Client: The target is the bacterial phosphocarrier protein HPr: MKEFKYVITDAEGIHARPATMLVKKAAGFKSDINIEAEGKKVNAKGVLGVMGLGAKKGAEITVTVDGEDEEIAAAELETFLKENL

The starting nanobody is: ELQLVESGGGLVQAGGSLTVSCAASGSTPSAIGSGWSRQAPGKERELVAEIMANGPQNYADTVKGRFTISRDNAKNTLYLQMNSLKPEDTAMYYCAALFITLDGGGIAVYWGQGTQVTVSG

This is the structural model for those sequences.
């Protein structure tokens, strides 16, 4: 299991477009991927869940990746967050 | 024109079970996901369960282990099986369908009219 934290920098937070992109990226991996923010934990492969986190600029999210491709998935997800959120 | 029609709500005693369903009708593109939300009096609407077209699911912590979302694609119908119901589950339950927006840049969420679930006891 891999875990990392990230602070949202996007002015609108995790809104519909980056949420869709994040979910599509996460769906490409076999690992279980969860995002926790503001006391909520959601499957990162679900759009309503990710949008419902309410993660705004400055919110710290915790990403948990657990599976056979967890090393690659965690690295790519962290890069995605840095480039898009 | 897409219509989402929920059904199966009603009055049930605490500890009981209920299945609510959502039939989609009209000319519809393929949804990328579906879900259930609920709104109790005086509260904001909250996510209950989600199922994406490619399989992933989400559940609210308050319903995990008790509720199961499923979809029958042949009937274009979304289901929520609710077991071990509590008075706190009393709410209007709304079905949602998710589509990519016409410009391809976002997601449109379409909601049904809701079906009332009341848990006494």
């Amino acid at each position: 299991m891999k875990e990392f934290k990230y602070v949202i920098t996007d002015a609108e937070g995790i809104h519909a477009r980056p949420a869709t992109m994040l979910v599509k990226k996460a769906a490409g991996f076999k690992s279980d991927i969860n995002i926790e923010a503001e006391g909520k934990k959601v499957n990162a492969k679900g759009v309503l869940g990710v949008m419902g986190l309410g993660a705004k600029k400055g919110a710290e999210i915790t990403v948990t990746v657990d599976g056979e491709d967890e090393e690659i998935a965690a690295a790519e997800l962290e890069t995605f967050l840095k480039e898009n959120l | 024109e897409l219509q989402l029609v929920e059904s199966g709500g009603g009055l049930v005693q605490a500890g009981g079970s209920l299945t609510v369903s959502c039939a989609a009708s009209g000319s519809t593109p393929s949804a990328i996901g579906s879900g259930w939300s609920r709104q109790a009096p005086g509260k904001e609407r909250e996510l209950v369960a989600e199922i994406m077209a490619n399989g992933p699911q989400n559940y609210a912590d308050t319903v995990k282990g008790r509720f199961t979302i499923s979809r029958d694609n042949a009937k274009n119908t979304l289901y929520l099986q609710m077991n071990s119901l509590k008075p706190e589950d009393t709410a209007m339950y709304y079905c949602a369908a998710l589509f990519i927006t016409l410009d391809g840049g976002g997601i449109a969420v379409y909601w049904g009219q809701g079906t009332q679930v009341t848990v006494s006891g």

Consultant: The structures and the effects on binding all come from computer models, so they are predictions and not measurements.

Client: Numbering each chain sequentially, the first step changes the binder by G35→P in CDR1 and I107→H in CDR3. What happens?

Consultant: Beforehand, G35 grazes target L48, and I107 rests against target T20 and V47. The pair ranks far worse, and the binder can no longer be placed with confidence. Proline may distort the backbone, or the polar histidine may suit the isoleucine's surroundings poorly, but this step cannot separate the two.

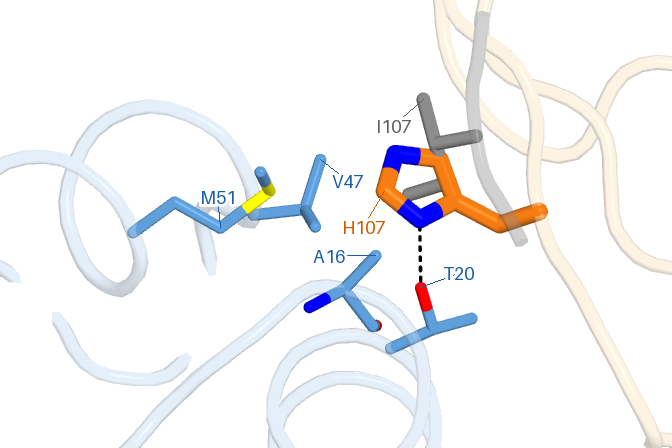
Binder change I107→H near target A16, T20, V47 and M51, with the old side chain gray, the new one orange and target residues blue. The close-ups each come from a single predicted structure, whose polar contacts are dashed; the text goes by what most predictions agree on, which may be fewer bonds.

Client: What about I107→Y alone, again from the starting design?

Consultant: It replaces the same isoleucine against target T20 and V47. This is a predicted gain and becomes the best design so far. Y107 lies along the target helix at A16, R17 and T20, where its broad ring probably covers more surface. Elsewhere, binder N58 gains a hydrogen bond to target N43 and binder V109 meets target M51, while binder L98 leaves target L48.

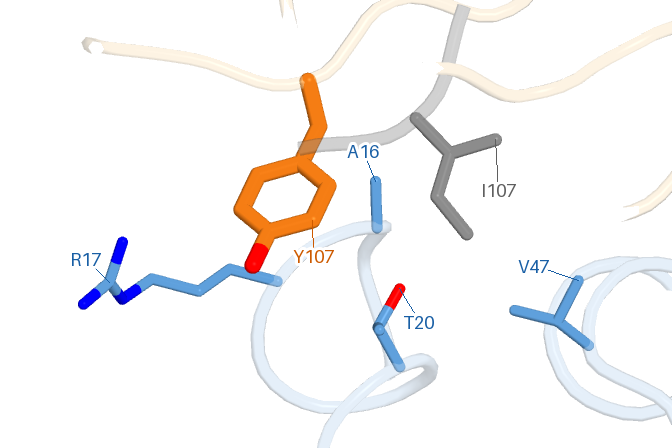
Binder change I107→Y with target A16, R17, T20 and V47.

Client: Next come E50→D in CDR2 and Y107→Q.

Consultant: E50 touches target G46 and L48 and hydrogen-bonds to the backbone of V47, L48 and G49, while Y107 covers target A16, R17 and T20. The design ranks worse. D50 loses the bond to target G49, and Q107 moves to target H15 and A16, bonding to the backbone of A16, as the whole binder shifts. Aspartate's shorter reach and the missing ring could both contribute.

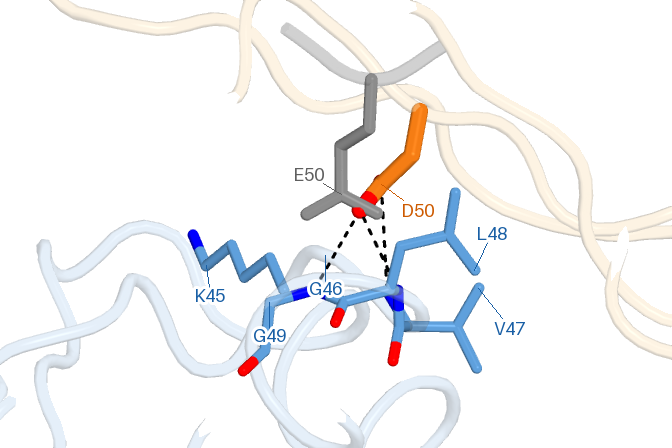
Binder change E50→D beside target K45 through G49.

Client: How do S30→R in CDR1 and P56→R in CDR2 fare?

Consultant: In the best design so far, neither old residue keeps a steady contact with the target. Together the changes rank better, and both are carried forward. R30 still makes no lasting contact, while R56 lies against target K45. Their long side chains can pack together, but neighbouring positive charges should repel, so the contacts do not clearly explain the gain or show which change supplies it.

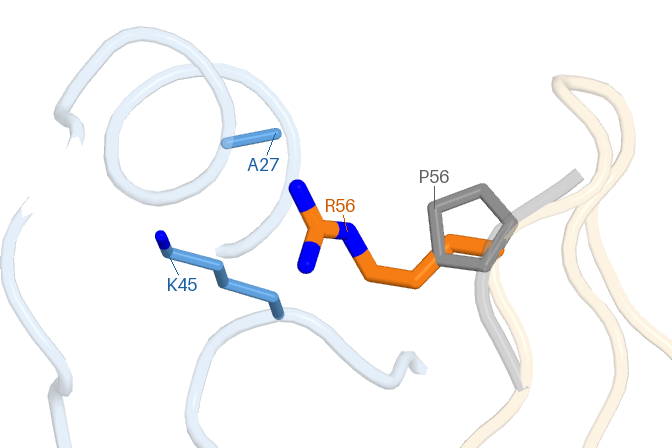
Binder change P56→R with target A27 and K45.

Client: And L98→V with I100→V, both in CDR3?

Consultant: L98 sits against target V47, and I100 has no regular partner on the target. The ranking is about level, so neither change is kept. V98 still reaches V47, and binder A96 picks up target L48. A smaller hydrophobic side chain seems adequate here.

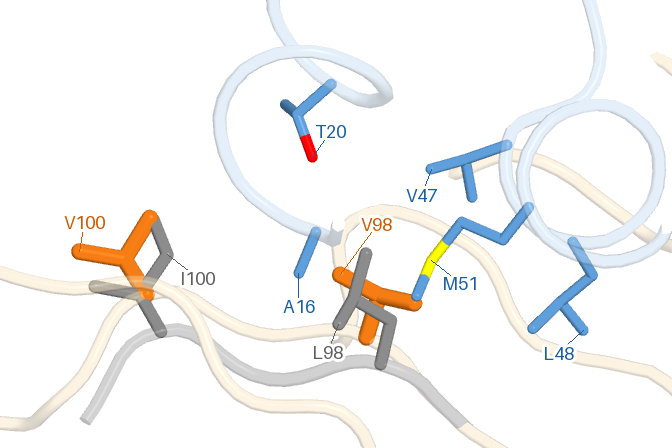
Binder changes L98→V and I100→V with target A16, T20, V47, L48 and M51.

Client: Suppose I32→S in CDR1 comes with Y107→H.

Consultant: I32 leans on target T20, and Y107 spans target A16, R17 and T20. The predicted loss is large. S32 only brushes target V47, H107 keeps just A16, and binder V109 parts from target M51. Shrinking both side chains probably leaves the helix around T20 poorly covered.

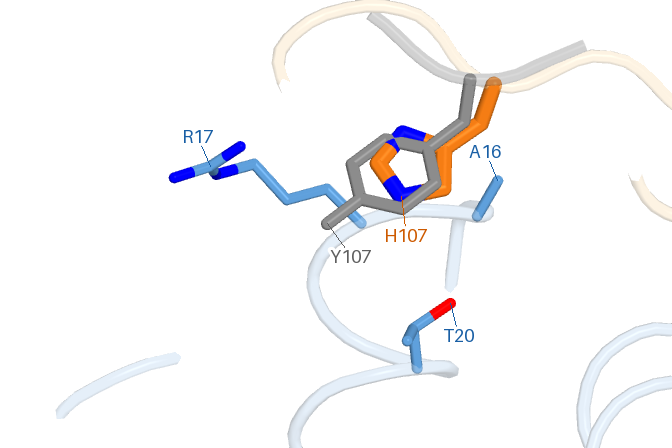
Binder change Y107→H with target A16, R17 and T20.

Client: What do G33→A in CDR1 and L98→I do?

Consultant: G33 lightly touches target V47 and L48, and L98 contacts V47. This step ranks worse. A33 skims V47 and I98 reaches both V47 and L48, while binder E50 adds contact with V47 and binder A96 with L48. The added contacts do not explain the loss. The extra methyl group or isoleucine's branching near the backbone may fit awkwardly.

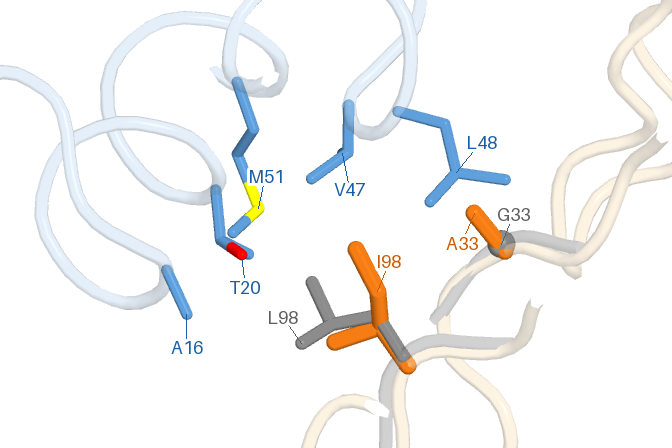
Binder changes L98→I and G33→A with target A16, T20, V47, L48 and M51.

Client: The next step combines I32→L with M52→N in CDR2.

Consultant: I32 meets target T20, and M52 lies over target G46 and V47. The combination ranks far worse. L32 makes only glancing contact with T20 and V47, N52 trades the methionine's packing for a hydrogen bond to the backbone of target K45, and binder Y107 loses T20. The new bond apparently cannot make up for the lost packing.

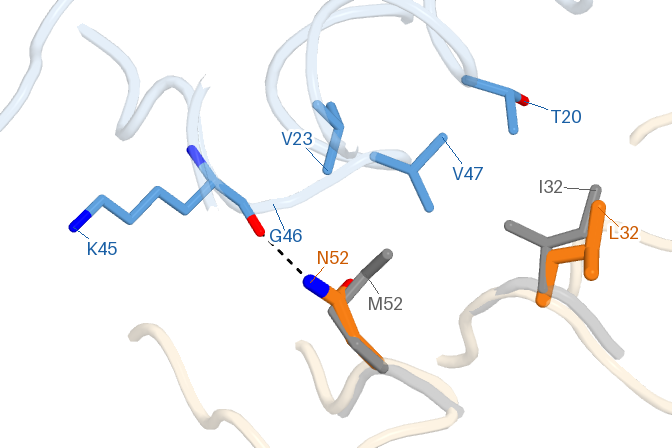
Binder changes M52→N and I32→L with target T20, V23, K45, G46 and V47.

Client: What about E50→M by itself?

Consultant: The glutamate holds the backbone of target V47, L48 and G49 and rests on G46 and L48. Replacing it brings a large predicted loss, with no reliable bound arrangement. Those target residues begin a helix, where exposed backbone NH groups typically welcome a negative carboxylate. Methionine has similar reach but cannot replace those hydrogen bonds, which is the likely reason.

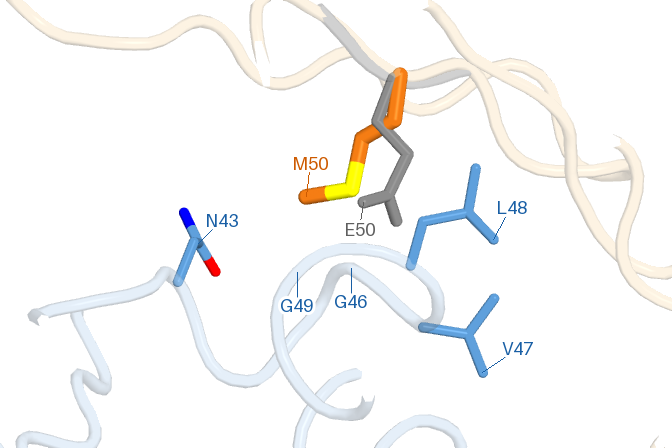
Binder change E50→M, laid onto the earlier design's pose, with target N43 and G46 through G49.

Client: And M52→S alone?

Consultant: M52 covers target G46 and V47, where a loop enters that helix. With serine the design ranks worse. S52 makes no consistent contact, probably because it is too short and polar to fill the space over those nonpolar residues.

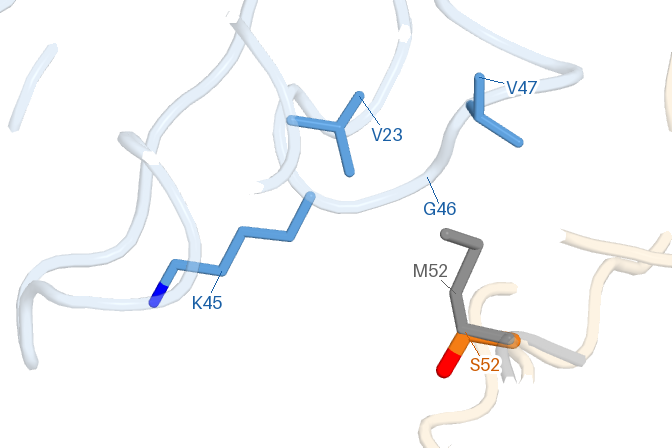
Binder change M52→S with target V23, K45, G46 and V47.

Client: How does N54→A in CDR2 compare?

Consultant: N54 has no stable contact with the target. The prediction is essentially unchanged, and the best design so far stands. A54 makes none either, so this side chain seems to matter little. A salt bridge between binder E44 and target K40 disappears without evident cost.

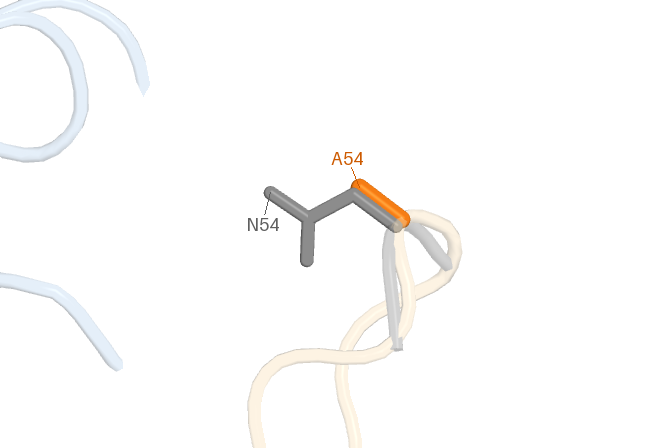
Binder change N54→A, with no target residue close enough to be drawn.

Client: What happens with I32→W and M52→F?

Consultant: I32 touches target T20, and M52 touches target G46 and V47. The result ranks far worse. W32 spreads over target T20, V23 and K24, F52 meets target N43, K45 and G46, and binder A96 gains target L48. However, binder R56 leaves K45, binder N58 loses its hydrogen bond to N43, and the bridge from binder E44 to target K40 breaks. The bulky rings may win their contacts by displacing other parts of the interface.

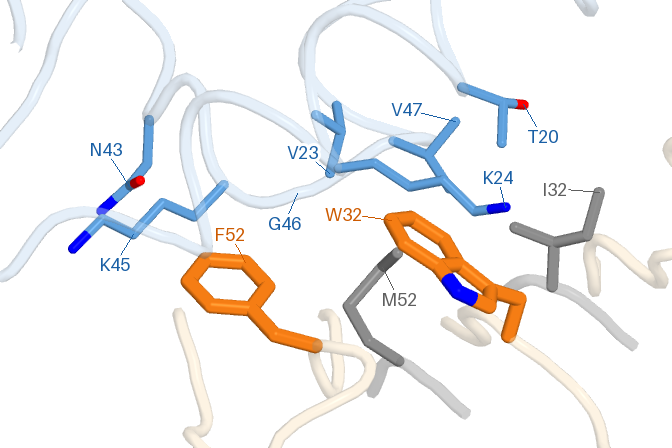
Binder changes M52→F and I32→W with target T20, V23, K24, N43 and K45 through V47.

Client: Next is S34→D in CDR1 with E50→S.

Consultant: S34 just reaches target L48, and E50 bonds to the target backbone from V47 to G49. This is a large predicted loss, and the model finds no convincing way to seat the binder. Serine is probably too short to stand in for glutamate, and the new carboxylate at binder position 34 does not rescue it and may do harm of its own.

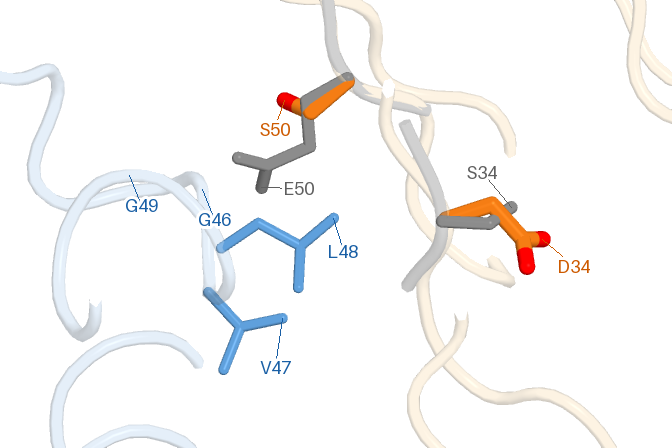
Binder changes E50→S and S34→D, laid onto the earlier design's pose, with target G46 through G49.

Client: What does I32→L do on its own?

Consultant: The isoleucine sits against target T20. Its isomer ranks worse. L32 only grazes T20, suggesting that shape matters here as well as hydrophobicity. The loss is smaller than when M52→N accompanies it, so that change probably carries its own cost.

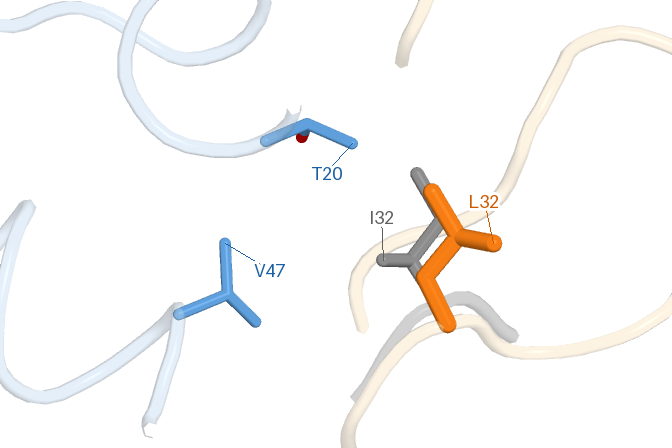
Binder change I32→L with target T20 and V47.

Client: And E50→Q with N58→S, both in CDR2?

Consultant: E50 bonds to the backbone of target V47, L48 and G49, while N58 touches and hydrogen-bonds to N43 on a target strand. The pair ranks far worse, leaving the binder's placement uncertain. Glutamine keeps glutamate's shape without its charge, which fits the idea that the carboxylate matters, though shortening N58 may share the blame.

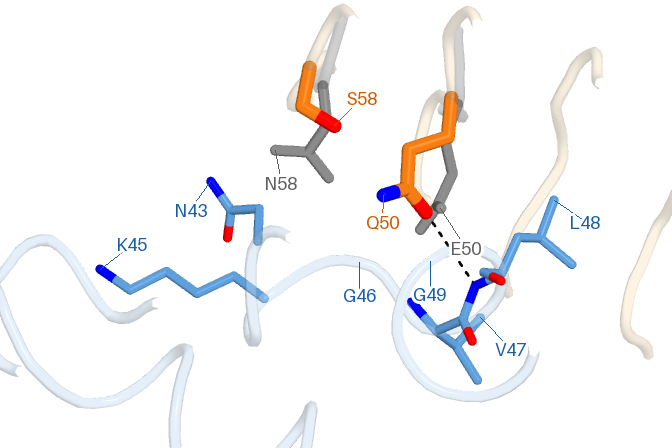
Binder changes E50→Q and N58→S with target N43 and K45 through G49.

Client: How about I32→T and S34→T?

Consultant: I32 rests on target T20, and S34 brushes target L48. The prediction is a large loss. T32 contacts target V47 instead, and T34 still only brushes L48. Binder D61 gains a salt bridge to target K41, and binder G104 a backbone hydrogen bond with target R17. But binder Y107 loses R17 and T20, and binder V109 loses target M51. The lost packing on the helices probably outweighs the new polar contacts.

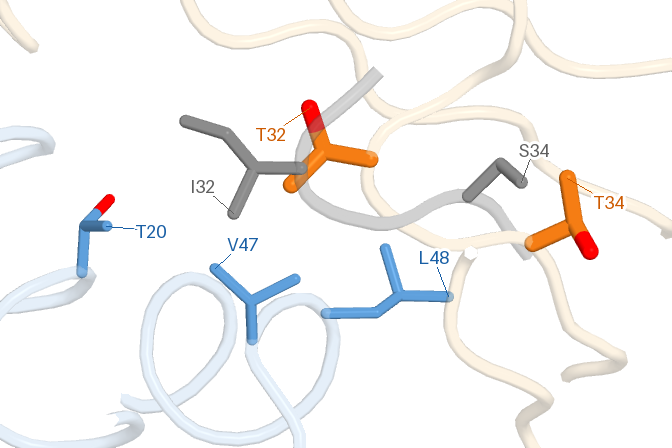
Binder changes I32→T and S34→T with target T20, V47 and L48.

Client: What about N54→A together with V109→L in CDR3?

Consultant: N54 has no steady partner on the target, and V109 lies against target M51. This ranks better, and both changes are kept. A54 still makes no lasting contact, while L109 lightly touches target L48 and M51. Since N54→A alone is about neutral, V109→L is the likely source of the gain. Leucine's longer reach may suit this hydrophobic patch, though such faint contacts do not establish why.

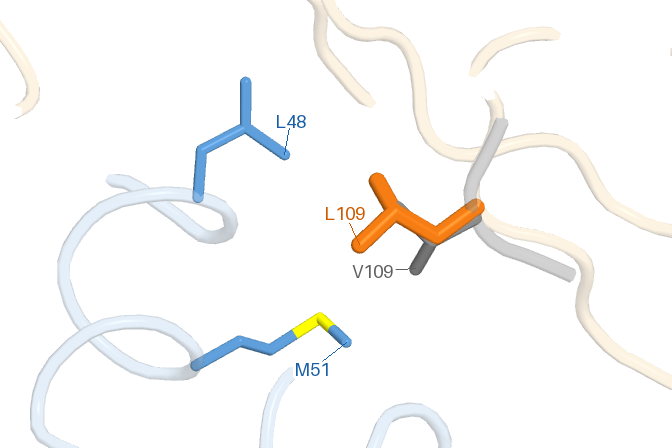
Binder change V109→L with target L48 and M51.

Client: Which design is best overall?

Consultant: The one carrying S30→R, N54→A, P56→R, I107→Y and V109→L. It ranks far better than the start, and its predicted interface is moderately confident. Its sequence is: ELQLVESGGGLVQAGGSLTVSCAASGSTPRAIGSGWSRQAPGKERELVAEIMAAGRQNYADTVKGRFTISRDNAKNTLYLQMNSLKPEDTAMYYCAALFITLDGGGYALYWGQGTQVTVSG

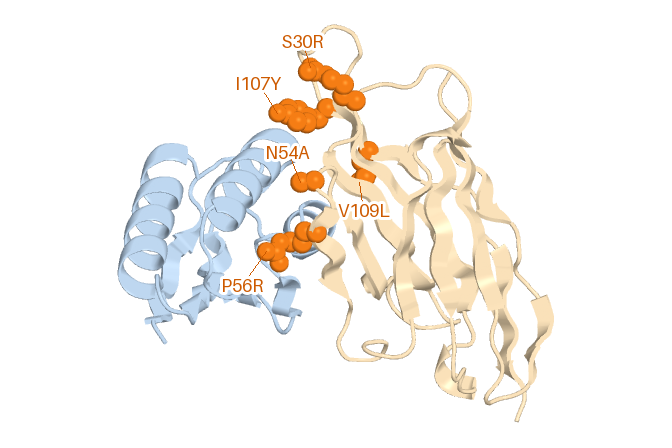
The whole final complex, with the target pale blue, the binder pale orange and side chains that differ from the start as orange spheres.

Client: So what does this target want from a binder?

Consultant: The predictions favor a glutamate at binder position 50, bonding to the backbone of target V47, L48 and G49. Every design that replaces it ranks worse or far worse. Around it they favor hydrophobic cover: binder M52 over target G46 and V47, framework L47 against target L48, and binder L98 on target V47 and M51. Valine appears tolerable at position 98, and leucine seems preferable to valine at 109.

On the other target helix, they favor binder Y107 across A16, R17 and T20, with binder I32 against T20. Binder N58 supplies a hydrogen bond to target N43, and the arginines at binder positions 30 and 56 are supported only as a pair.

They argue against removing or shortening the acidic side chain at 50, and against small or polar replacements at 32 and 52, or bulky rings at both. Even leucine at 32 is a predicted loss, and designs with histidine or glutamine at 107 rank lower, though always alongside another change. New contacts are not favored when they come at the expense of this core.